# A nanobody against a phage-related protein

The target is a phage-related protein, or possibly one domain of it.

Target sequence: MKMPKPVEFRGSALDDLRSFPSDARREAGHQIDQVQNGHEPADWKPMPTVGKGVREIRIRDAGDAFRVIYVAKLGDTVYILHCFQKKTQKTAKGDLHLAEQRYRDLLKELGR

Starting nanobody, numbered sequentially along the chain: EVQLLESGGGLVQPGGSLRLSCAASGRIDIFNVMAWFRQAPGKERELVSEIKKGGIIKYADSVKGRFTISRDNSKNTLYLQMNSLKPEDTAVYYCNALRYLKNGTVMYWGQGTLVTVSS

Every structure and outcome here is a computed prediction, with no laboratory measurement behind it.

## CDR3 and the target's strand

The mutant L98I+N103M+T105D ranks far below the starting design. Originally, the binder's Asn103 and Thr105 form backbone hydrogen bonds with target Gly11 and Phe9. Asn103 also bonds to target Glu109, Thr105 rests against target Leu14, and Leu98 grazes target Arg18. The mutant yields no reliable complex. A charged aspartate beside hydrophobic Leu14 may be costly, but the three effects cannot be separated.

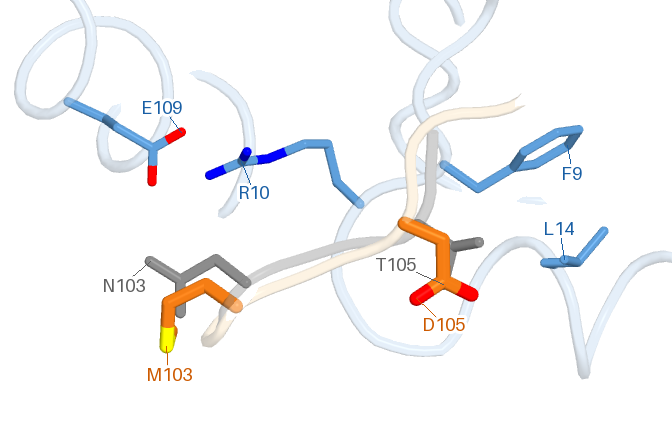
T105D and N103M overlaid on the earlier pose near target Phe9, Arg10, Leu14 and Glu109, with old side chains gray, new ones orange and target residues blue. Throughout, dashed lines are the polar contacts of just the one model drawn; the description keeps to bonds found in a majority of the models.

G104S ranks better and becomes the working design. Glycine only brushes target residues 9 to 11, whereas serine hydrogen-bonds to target Glu8 and packs against Glu8 and Arg10. A small hydroxyl group seems well suited to this charged patch, even though binder Glu1 loses target Pro6 and binder Asn103 loses target Glu109.

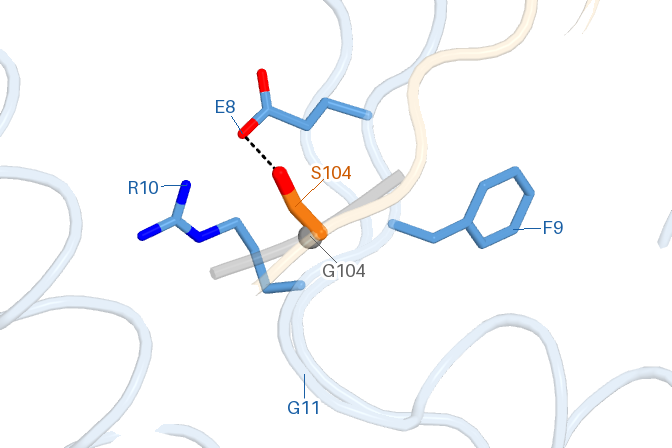
G104S beside target Glu8, Phe9, Arg10 and Gly11.

With T105L, the ranking falls sharply. Threonine bonds to the backbone of target Phe9 and touches Leu14, but the leucine mutant has no dependable placement. Leucine should suit hydrophobic neighbors, so the contacts do not explain this.

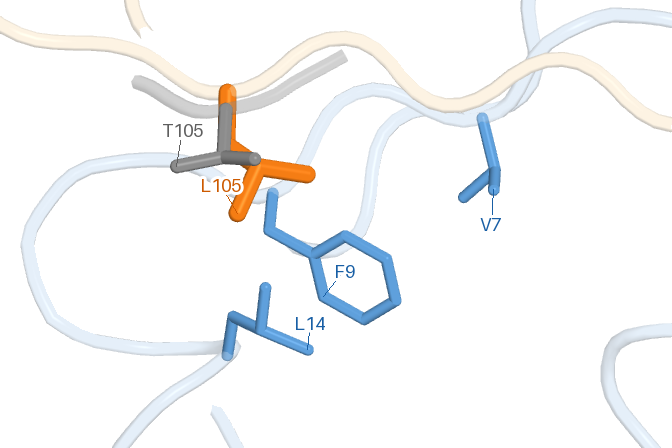
T105L overlaid on the earlier pose near target Val7, Phe9 and Leu14.

N103I is expected to hurt, although the backbone bond to target Gly11 survives. A branched, hydrophobic side chain may suit this part of the loop less well than a polar one.

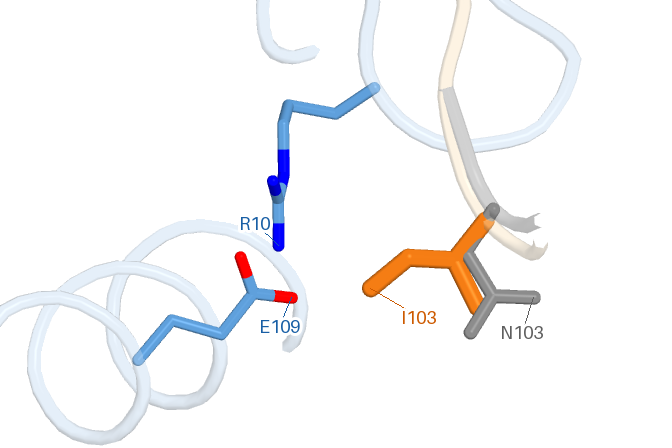
N103I near target Arg10 and Glu109.

N103H leaves the ranking about level, so Asn103 stays. Histidine keeps the bond to target Gly11, which uses only the main chain. Binder Gln111 gains contact with target Pro4, to no evident benefit.

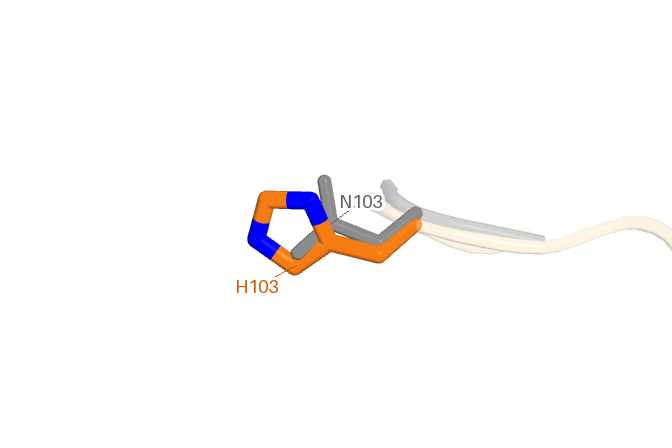
N103H, with no target residue close enough to draw.

## CDR3 and the neighboring loops

I56S+L98Q+T105L ranks about the same as the working design and is not kept. CDR2 position 56 has no lasting target contact with either side chain, and Gln98 gives up leucine's slight touch on target Arg18. Leu105 retains threonine's contacts with target Phe9 and Leu14. Since T105L alone fares so poorly, one or both accompanying replacements apparently compensate.

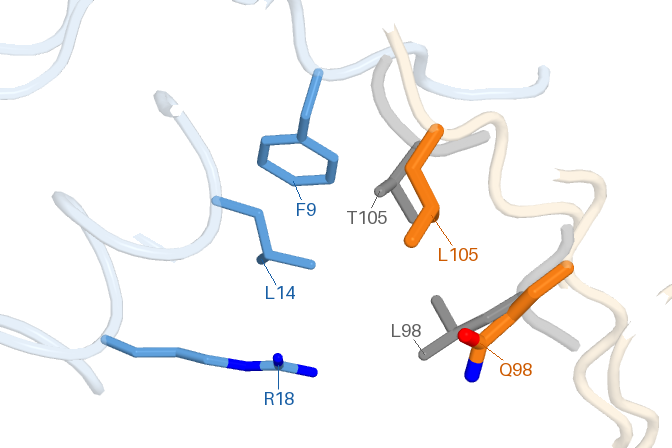
T105L and L98Q near target Phe9, Leu14 and Arg18.

N103D makes little difference and is set aside. The backbone bond to target Gly11 persists, and binder Glu1 regains target Pro6. The position appears to accept varied polar side chains, including an acidic one.

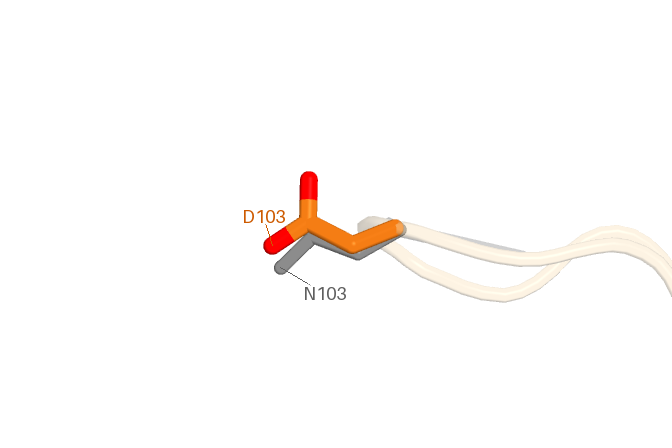
N103D, with no target residue close enough to draw.

F31L+L98Q+T105L ranks far higher, and all three replacements enter the working design. CDR1 position 31 makes no sustained target contact before or after, and position 98 again loses target Arg18. Leu105 keeps the backbone bond to target Phe9 but lacks threonine's packing on Leu14. Meanwhile, framework Glu44 gains a salt bridge to target Arg25.

The earlier triple mutant also carries L98Q+T105L, so having F31L in place of I56S matters. The replacements may alter how the loops sit and thus how the framework meets the target, but none can be credited alone.

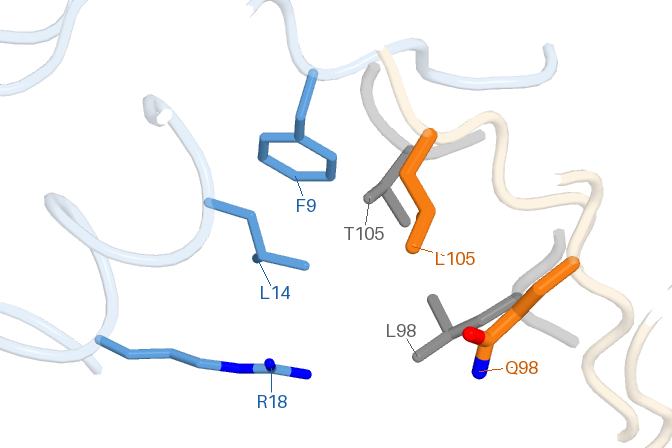
T105L and L98Q alongside target Phe9, Leu14 and Arg18.

D29S+N103H+L105T ranks much lower. CDR1 position 29 stays out of steady contact, and His103 preserves the bond to target Gly11. Thr105 keeps its bond to target Phe9 and recovers Leu14, while binder Met107 gains packing on target Val7. These added contacts do not account for the decline.

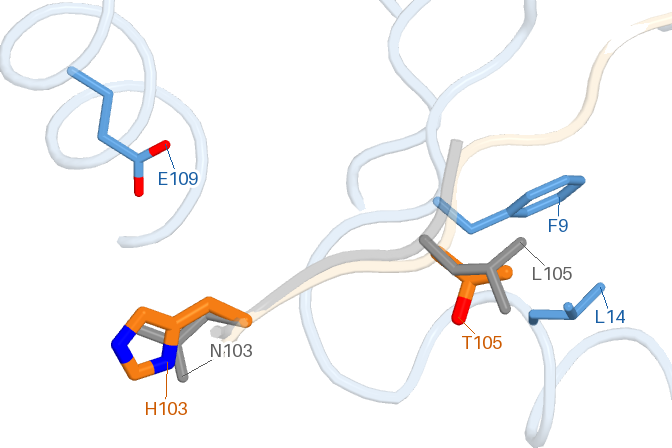
L105T and N103H near target Phe9, Leu14 and Glu109.

## Side chains along CDR3

S104M+V106R+Y108V is expected to hurt greatly, and no trustworthy complex emerges. In the working design, Ser104 bonds to target Glu8, Val106 packs against that same glutamate, and Tyr108 lies on target Pro6. Losing the hydroxyl, adding bulk near Glu8 or removing the aromatic ring could each contribute.

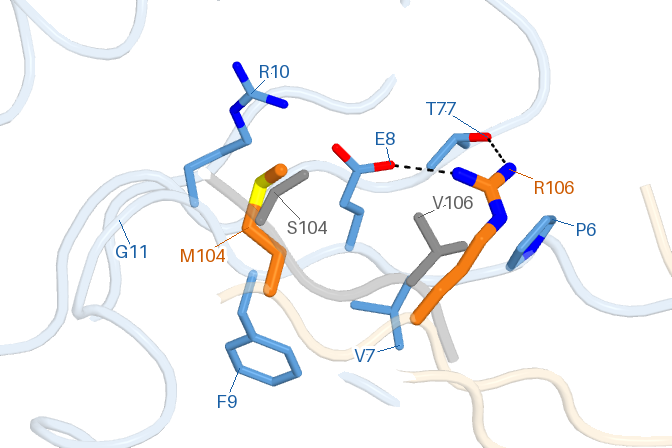
S104M and V106R near target residues Pro6 to Gly11 and Thr77.

The mutant M107V ranks far worse. Valine preserves methionine's backbone bond to target Val7 and adds packing on Phe9, but the salt bridge from binder Glu44 to target Arg25 disappears. The shorter, branched side chain may shift the nanobody enough to disturb that framework contact.

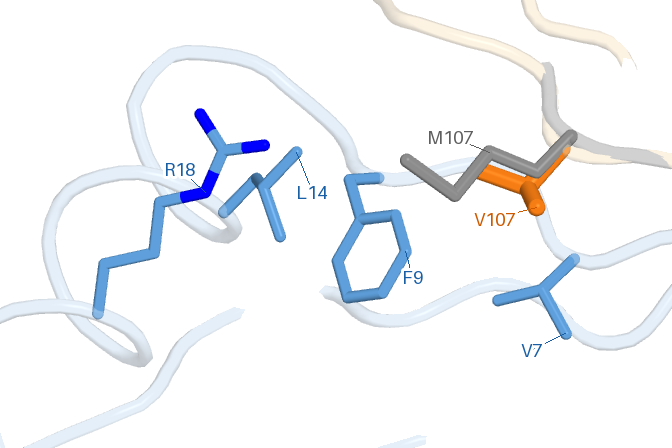
M107V near target Val7, Phe9, Leu14 and Arg18.

Restoring threonine with L105T lowers the ranking. The backbone bond to target Phe9 remains, and both Thr105 and binder Met107 now touch target Leu14, so more packing there is no guarantee of improvement. This mutant isolates a preference for leucine when the binder has Leu31 and Gln98, the reverse of the result with Phe31 and Leu98.

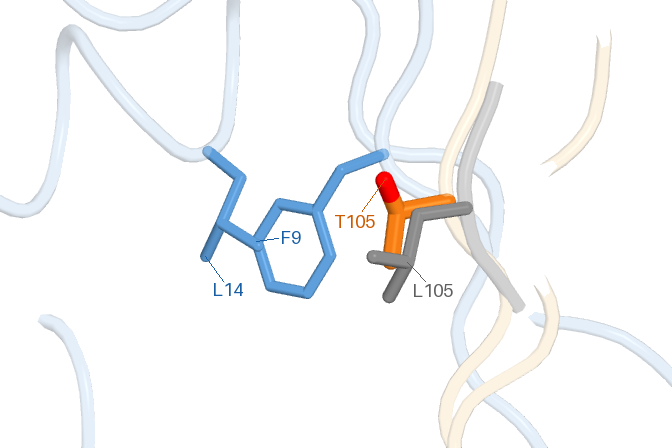
L105T beside target Phe9 and Leu14.

L101F ranks far lower and cannot be placed reliably on the target. Leu101 only skims target Glu8, so direct contact explains little. The larger ring may disturb the shape of CDR3.

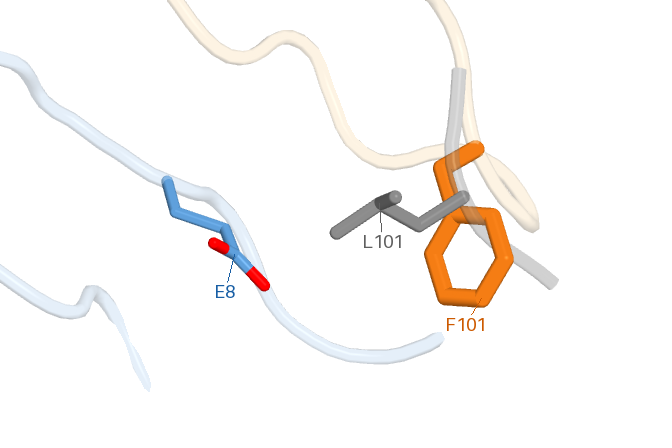
L101F near target Glu8.

S104F is also expected to hurt badly, leaving no credible pose. Phenylalanine cannot supply serine's side-chain hydrogen bond to target Glu8. Because glycine is tolerated without that bond, crowding against target Glu8 and Arg10 is the likelier cause.

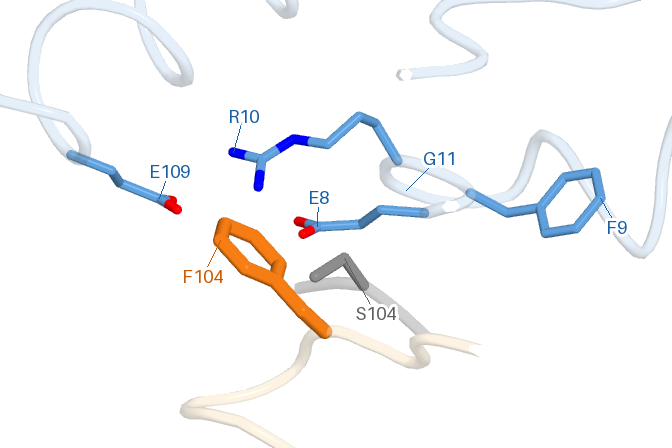
S104F overlaid on the earlier pose near target Glu8, Phe9, Arg10, Gly11 and Glu109.

## Across the three loops

G54D+L105V+V106T ranks worse. CDR2 position 54 has no stable target contact either way. Val105 retains the backbone bond to target Phe9 and, along with binder Met107, gains contact with target Leu14. Thr106 keeps valine's packing on target Glu8 and adds a hydrogen bond, but Ser104 loses its own. The two hydroxyls may compete for the glutamate, although no single replacement can be blamed.

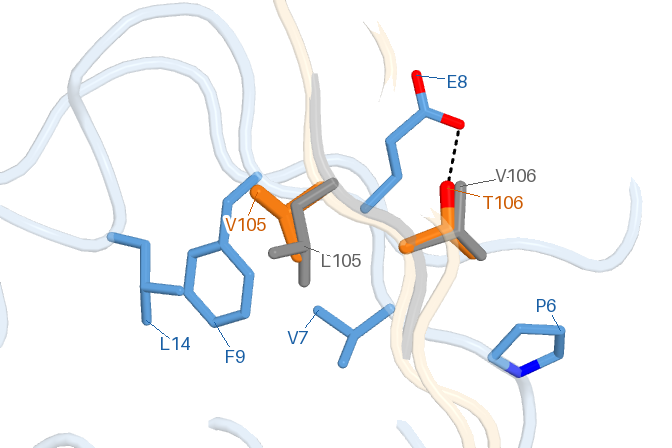
L105V and V106T near target Pro6, Val7, Glu8, Phe9 and Leu14.

N32D has no clear effect and is not adopted. Neither side chain at this CDR1 position steadily touches the target, which may explain why the added charge matters little.

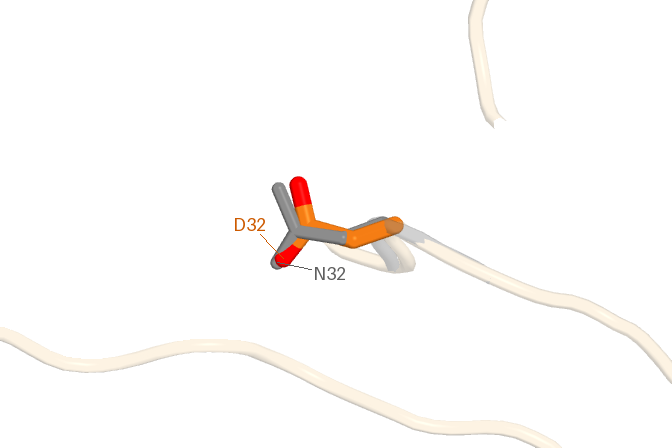
N32D, with no target residue close enough to draw.

## The complete interface

The best design carries F31L+L98Q+G104S+T105L. It ranks far above the start, and its interface is predicted with confidence.

Final sequence: EVQLLESGGGLVQPGGSLRLSCAASGRIDILNVMAWFRQAPGKERELVSEIKKGGIIKYADSVKGRFTISRDNSKNTLYLQMNSLKPEDTAVYYCNAQRYLKNSLVMYWGQGTLVTVSS

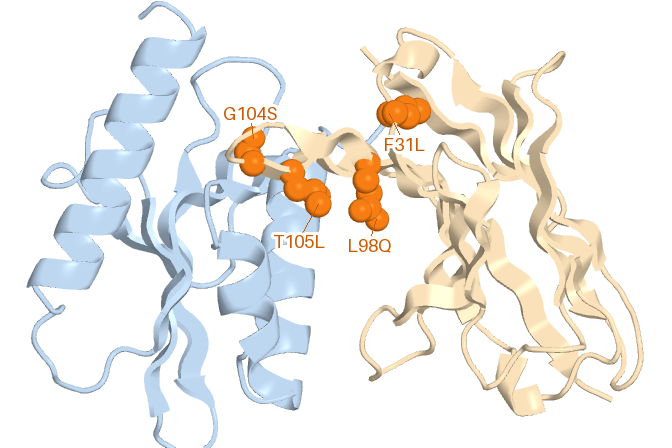
The final complex, with the target pale blue, the binder pale orange and the side chains that differ from the start as orange spheres.

The predictions favor a CDR3 that runs along the target's strand, with the backbones of binder residues 103, 105 and 107 bonding to target Gly11, Phe9 and Val7. They prefer a polar side chain at 103, a small hydroxyl at 104 to reach target Glu8, and methionine over valine at 107. Leucine is preferred at 105 in the company of Leu31 and Gln98. Binder Val106 and Tyr108 cover target Glu8 and Pro6, though neither is tested alone.

The framework completes the modelled interface. Its acidic Glu44 pairs with target Arg25 and packs on Arg26, basic Arg45 pairs with target Asp33, and the Gly42 backbone bonds to target Arg26. Binder Gln111 lies against the target's first three residues.

The predictions disfavor phenylalanine at binder positions 101 and 104, isoleucine at 103, and leucine at 105 without its accompanying replacements. They give no reason to seek extra packing on target Leu14.